# A nanobody against a DUF4864 domain protein

The target is a DUF4864 domain-containing protein from Rhodobacterales. Its site combines a helical surface with neighboring strands and loops.

Target sequence: MRLIPALLLTLTLALPRPVWAEPEAVKQVIRDQIAAFQVDDFTTAFGYATDKIQGLFGTPQNFGQMVQRGYPMVWRPTALTFLSTKDHPGGVVQSIEVQDRKGRRYVLDYLVLDTDAGWRIDGVFLRPPSDVGV

Starting nanobody: QVQLVESGGGMVQPGGSLRLSCAASGFTFSDGWSSWVRRAPGKGPEWVSTIMAYLGAASYAESVEGRFTISRDNAKNTLYLQMNSLKPEDTALYYCAKFGRDENGLLSFYWGQGTQVTVSS

This is the structural model for those sequences.
Amino acid sequence: MRLIPALLLTLTLALPRPVWAEPEAVKQVIRDQIAAFQVDDFTTAFGYATDKIQGLFGTPQNFGQMVQRGYPMVWRPTALTFLSTKDHPGGVVQSIEVQDRKGRRYVLDYLVLDTDAGWRIDGVFLRPPSDVGV
Amino acid sequence: QVQLVESGGGMVQPGGSLRLSCAASGFTFSDGWSSWVRRAPGKGPEWVSTIMAYLGAASYAESVEGRFTISRDNAKNTLYLQMNSLKPEDTALYYCAKFGRDENGLLSFYWGQGTQVTVSS
Repeated sequence: MRLIPALLLTLTLALPRPVWAEPEAVKQVIRDQIAAFQVDDFTTAFGYATDKIQGLFGTPQNFGQMVQRGYPMVWRPTALTFLSTKDHPGGVVQSIEVQDRKGRRYVLDYLVLDTDAGWRIDGVFLRPPSDVGV
Repeated sequence: QVQLVESGGGMVQPGGSLRLSCAASGFTFSDGWSSWVRRAPGKGPEWVSTIMAYLGAASYAESVEGRFTISRDNAKNTLYLQMNSLKPEDTALYYCAKFGRDENGLLSFYWGQGTQVTVSS
């Protein structure tokens, strides 16, 4: 969906709105990667990682195994909420909250970089419960 | 500045053991996650093991589970990989990787230069 840019305060016709800059594009990358995890499409999920992360794990299968064993709350979340977006050198840090099958909540910080190939996930930081509760 | 320096590699016979170390400066192993990844000659990278700082949970590739143990010593700011029952297919350059907050509080992902492990008779 796109619209002519709405820098003016007037309403435009039903033209598609331009996708706003980094906040919405970053959130969409995170949504799309988690959606890929939900169906075990590790090839697609791997494509949302930076070249550095792809180089580290080598294959979608190795990456998927790490996610399944080390980050199960983003492999199969039952709920996803976007929290703050903060500037970071080369990109942003997007905080999210996810819920697992047992109803436990987790806050994660996604480092998302603005690369030549688009926005890519360079790492996921799981906050300890004290940072979440305080 | 962030540095990760691996050590403890060497030559060992099949069935032997080695302990790899990864010393960090510029950030700590007390937060984020840390991994071991290996690259055999002429092959792409293969994930070996990850430890999460908060959960303390360790995970392993199927090929090494039961033989390798990842651990950390926060006081020494060092990550370890204990490798037992080594096989010729474990021959590789072993890298540590770290994602966490650096000295300035910024999330950073880095990996080291690697240490060579050679398993041969």

Residues are numbered sequentially along each chain, not by an antibody scheme. All structures and mutation effects here are computed rather than measured.

Initially, the nanobody's framework lies against the target's helices, around Leu56 and Phe57. CDR2 reaches target Tyr71 and Leu126, while CDR3 covers the strands around target Phe125. Each variant is made from the current lead, the best design so far, and compared with it.

## CDR3 and CDR2 across the site

The first variant combines R101Y and L106E, and as far as predicted binding goes, the pair is beneficial. Binder Arg101 forms a salt bridge with target Asp131. Tyrosine trades this for a hydrogen bond to target Asp109 and still rests on Phe125, a natural partner for an aromatic ring. Binder Leu106 lies against target Pro89, which glutamate only grazes. The tyrosine is the likelier contributor, though neither mutation is tested alone. Both are carried forward.

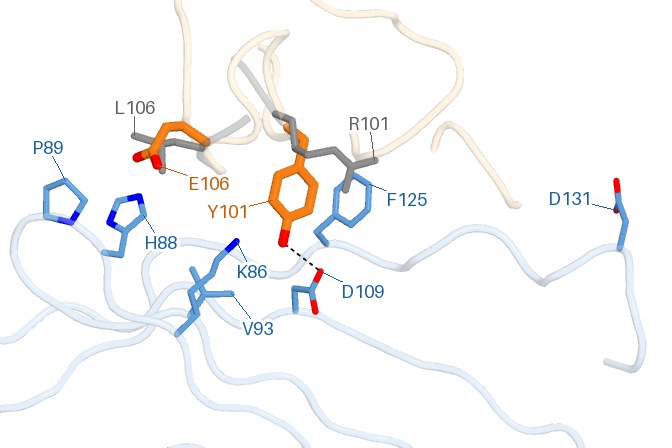
R101Y and L106E, with old side chains in gray, new ones in orange, and target residues including Pro89, Asp109, Phe125 and Asp131 in blue. Only one of the repeated predictions is pictured each time, with dashes for its possible hydrogen bonds; the discussion ignores those that don't recur across predictions.

M52L with E106R appears inconsequential for modelled binding. Leucine, hydrophobic like methionine, meets the same target residues, Gly70 and Tyr71. Binder Arg106 makes firmer contact with target Pro89, without evident benefit. Neither mutation is kept.

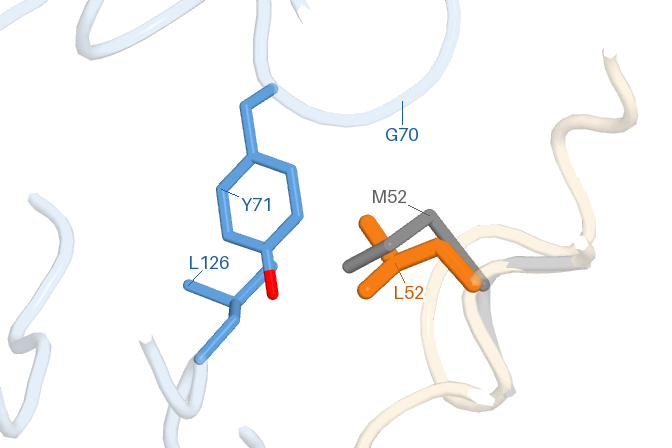
M52L beside target Gly70, Tyr71 and Leu126.

By the model's reckoning, the variant with S59R and Y101R is a far weaker binder than the current lead. It cannot be placed reliably on the target, so its contacts are unknown. Binder Ser59 lies against target Gln65 and Arg69, where an arginine might be crowded or repelled, and Y101R removes the tyrosine that bonds to target Asp109. Either or both could be responsible.

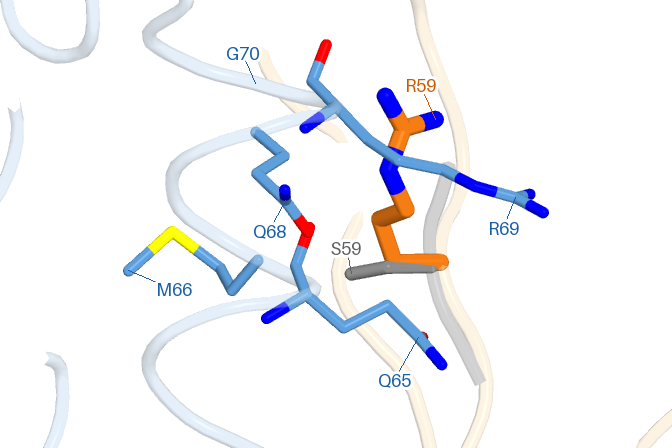
S59R laid onto the earlier design's pose, near target Gln65, Met66 and Arg69.

Following M52E, the target is predicted to be bound better than by the current lead. Glutamate keeps methionine's contact with target Tyr71 but touches Leu126 instead of Gly70, while binder Ser59 leaves target Gln65. The side chain may sit more favorably, although no salt bridge or hydrogen bond explains the gain. M52E joins the lead.

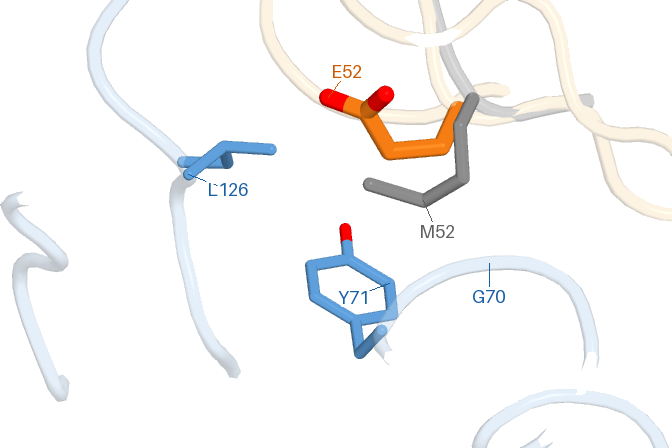
M52E with target Gly70, Tyr71 and Leu126.

Together, F99L and Y101D are expected to weaken the complex greatly. No trustworthy arrangement of the two proteins emerges. In the lead, binder Phe99 spans target Leu111, Gly123, Val124 and Phe125, and binder Tyr101 bonds to target Asp109. The variant removes both rings and plausibly sets one carboxylate against another, but these effects cannot be separated.

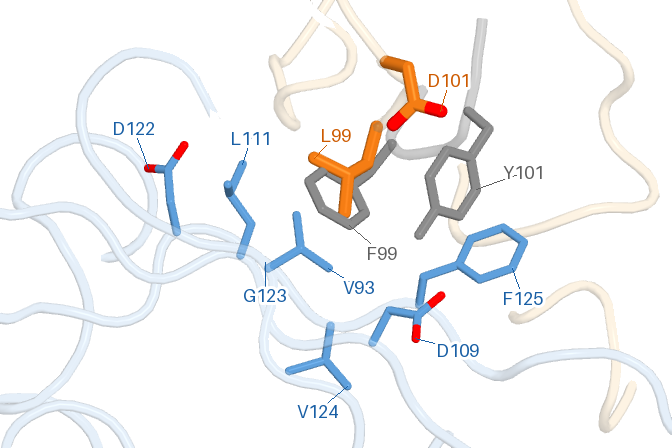
F99L and Y101D laid onto the earlier design's pose, near target Asp109, Leu111 and Phe125.

Y54W and F99L, when placed in the current lead, shift predicted binding very unfavorably. Binder Trp54 gains a hydrogen bond to the backbone of target Leu126 but loses tyrosine's contact with Pro129. Binder Leu99 falls short of target Leu111. Even an added backbone hydrogen bond between binder Trp47 and target Leu56 does not compensate. Both variants containing F99L fare badly, which casts suspicion on it without isolating it.

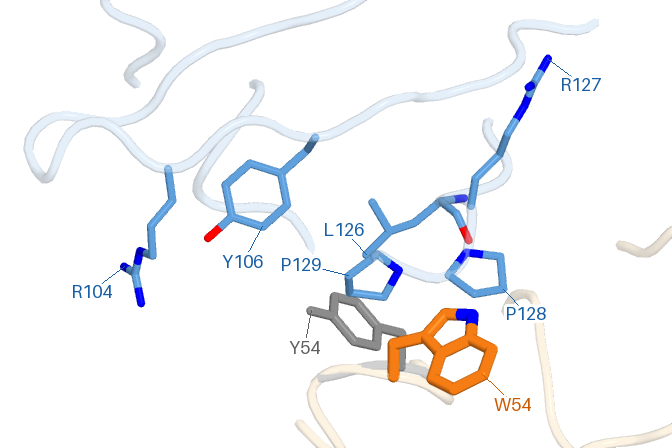
Y54W near target Leu126, Pro128 and Pro129.

As far as computed binding goes, E52Q is detrimental. Glutamine resembles glutamate in size but is uncharged. It gives up target Leu126 and settles against Gly70 and Tyr71, as leucine and the replaced methionine do. Glutamate outperforms all three, suggesting that its charge or resulting placement matters. Glu52 stays.

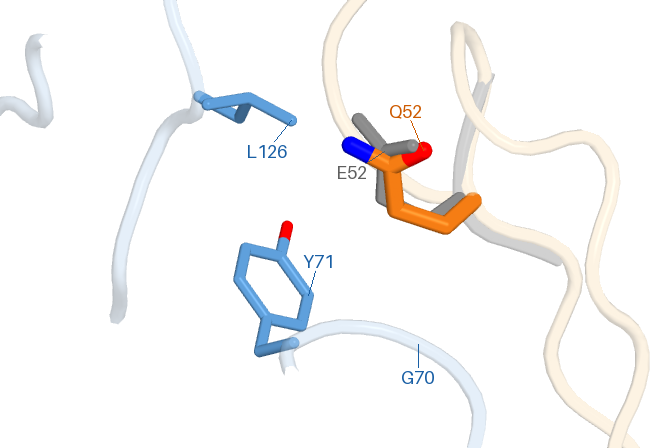
E52Q beside target Gly70, Tyr71 and Leu126.

## Around target Phe125 and Pro89

D31E, in CDR1, appears to make no difference to predicted binding. The longer acid keeps aspartate's contact with target Phe125 and also reaches Pro128. An added contact need not improve an interface, and the lead retains Asp31.

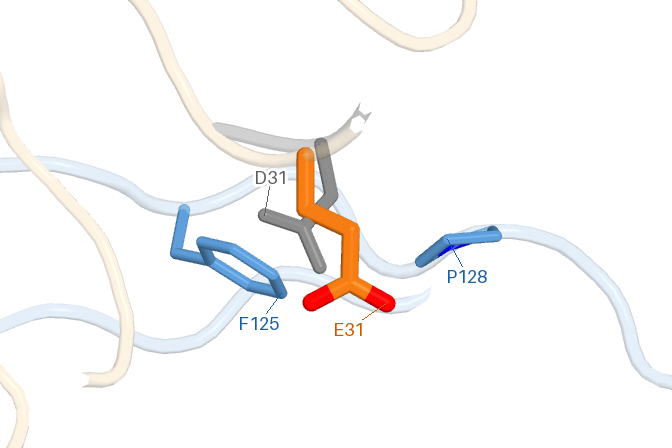
D31E with target Phe125 and Pro128.

The model rates the E106Q variant as good a binder as the current lead. Both side chains merely brush target His88 and Pro89, so charge probably matters little at this edge. Glu106 remains.

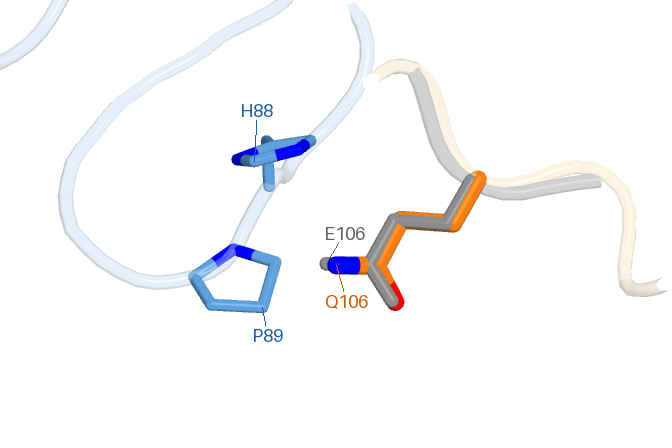
E106Q near target His88 and Pro89.

After G100F, the target is expected to be bound far worse than by the current lead. Binder Gly100 just skims target Phe125, and the new ring finds no stable partner. Contacts shift elsewhere: binder Trp33 loses target Ile53 and binder Tyr60 loses its backbone hydrogen bond to target Gln65, while target Met66 and Pro89 gain contacts. The loop may need glycine's small size or flexibility.

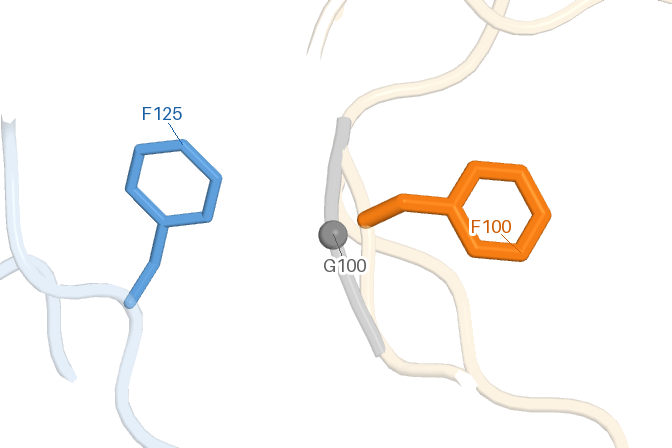
G100F beside target Phe125.

## The CDR3 base and the target helix

F109L is expected to strengthen the complex. Binder Phe109 touches target Lys52 and Leu56, whereas leucine touches only Leu56. A smaller aliphatic side chain may fit this hydrophobic spot more comfortably, though the contacts alone do not explain the improvement. The mutation is carried forward.

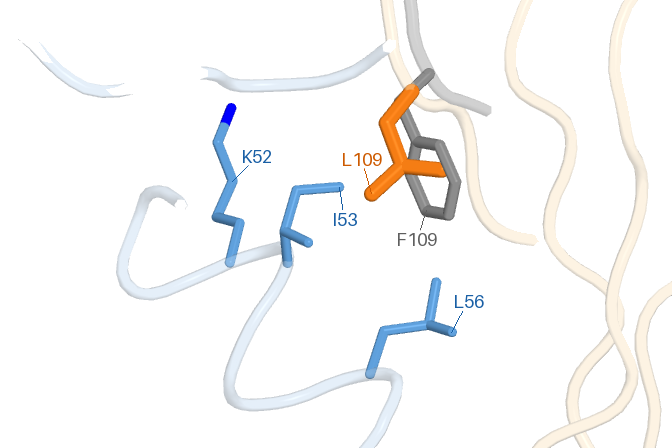
F109L with target Lys52, Ile53 and Leu56.

## Binder loops around the target strands

Y54H, placed in the current lead, leaves modelled binding where it was. Histidine's smaller ring covers the same target residues as tyrosine, Leu126, Pro128 and Pro129, suggesting that either flat ring suits this proline-rich surface. Tyr54 is retained.

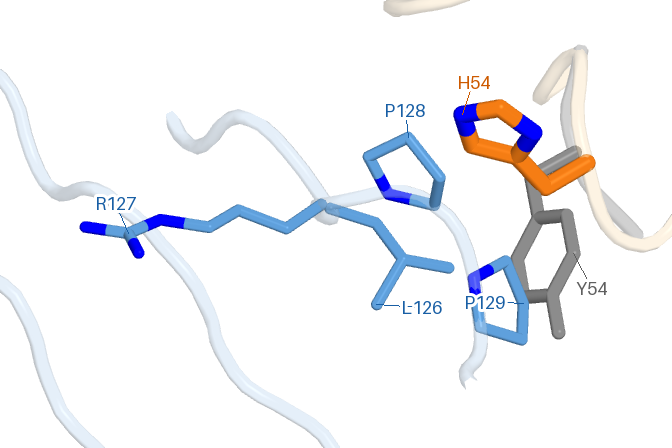
Y54H against target Leu126, Pro128 and Pro129.

For predicted binding to the target, N104D is neutral. Neither asparagine nor aspartate makes a lasting contact with the target, which probably explains why the added charge is tolerated. The lead is unchanged.

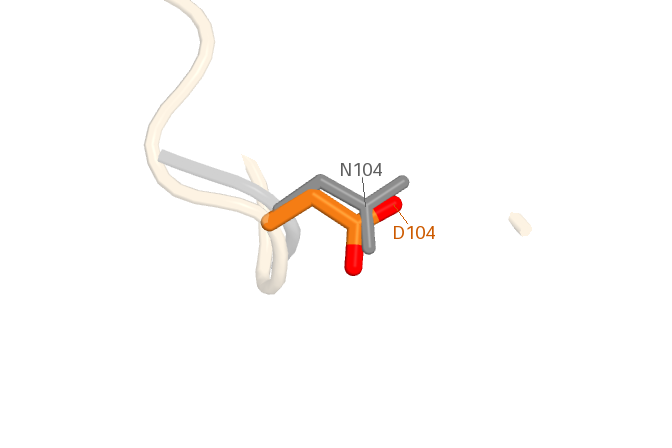
N104D, with no target residue close enough to be drawn.

L55P appears detrimental to computed binding. Binder Leu55 rests on target Leu126. Proline loses this hydrophobic contact, and neighboring binder Tyr54 also leaves Leu126. Because proline constrains the backbone, it may reshape the tip of CDR2. Leu55 stays.

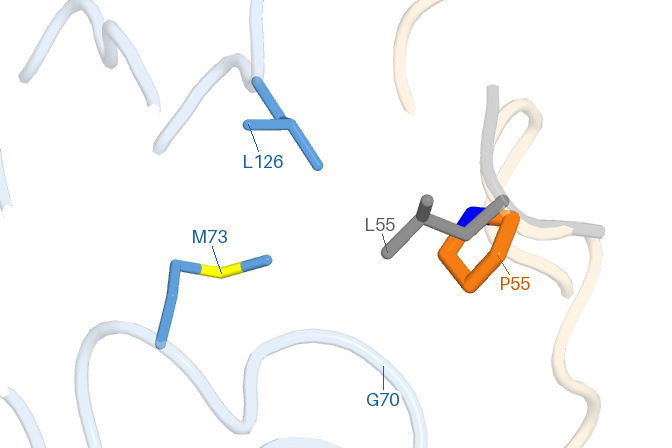
L55P near target Gly70, Met73 and Leu126.

By the model's reckoning, the F99Q variant is a weaker binder than the current lead. Glutamine forms hydrogen bonds to the backbone of target Asp122 and Val124 but gives up the ring's packing against Leu111, Val124 and Phe125. Binder Trp33 also loses target Tyr71, and binder Leu107 loses target Val93. The polar bonds apparently cannot repay the lost hydrophobic burial, and Phe99 stays.

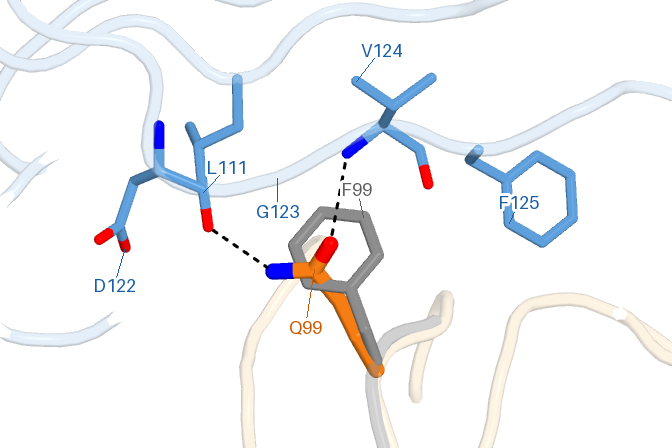
F99Q among target Leu111, Asp122, Gly123, Val124 and Phe125.

## The whole interface

The best design carries M52E, R101Y, L106E and F109L. It is predicted to bind far better than the starting nanobody, with a confidently modelled interface.

Final nanobody: QVQLVESGGGMVQPGGSLRLSCAASGFTFSDGWSSWVRRAPGKGPEWVSTIEAYLGAASYAESVEGRFTISRDNAKNTLYLQMNSLKPEDTALYYCAKFGYDENGELSLYWGQGTQVTVSS

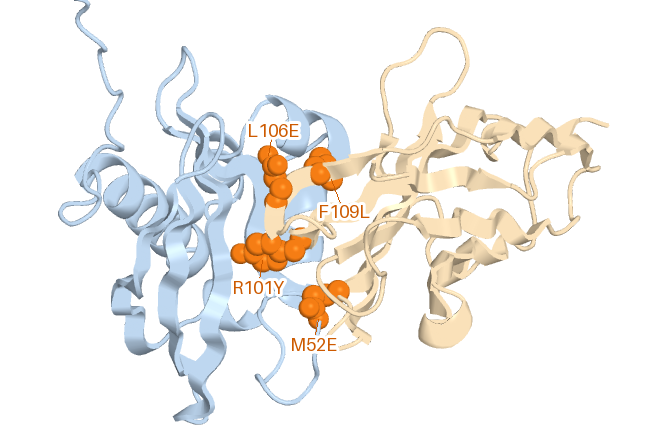
The final complex, with the target in pale blue, the binder in pale orange, and side chains that differ from the start as orange spheres.

The predictions favor a binder that covers two hydrophobic patches. On the strands around target Leu111 and Phe125, they favor aromatic side chains at binder positions 99 and 101, alongside Leu107, with Tyr101 also bonding to target Asp109. At target Leu56, they prefer leucine to phenylalanine at binder position 109, alongside Trp33, Val37, Trp47 and Trp111. These companion residues, like the salt bridge from binder Glu65 to target Arg69, are modelled contacts untested by mutation.

Near target Leu126, the predictions favor glutamate at binder position 52, tyrosine or histidine at 54, and leucine at 55. Binder positions 31, 104 and 106 tolerate the polar substitutions tried. The predictions argue against bulk at 100, proline at 55 and loss of the ring at 99. Arginine at 59, tryptophan at 54 and charged residues at 101 also warrant caution, though that evidence comes only from paired mutations.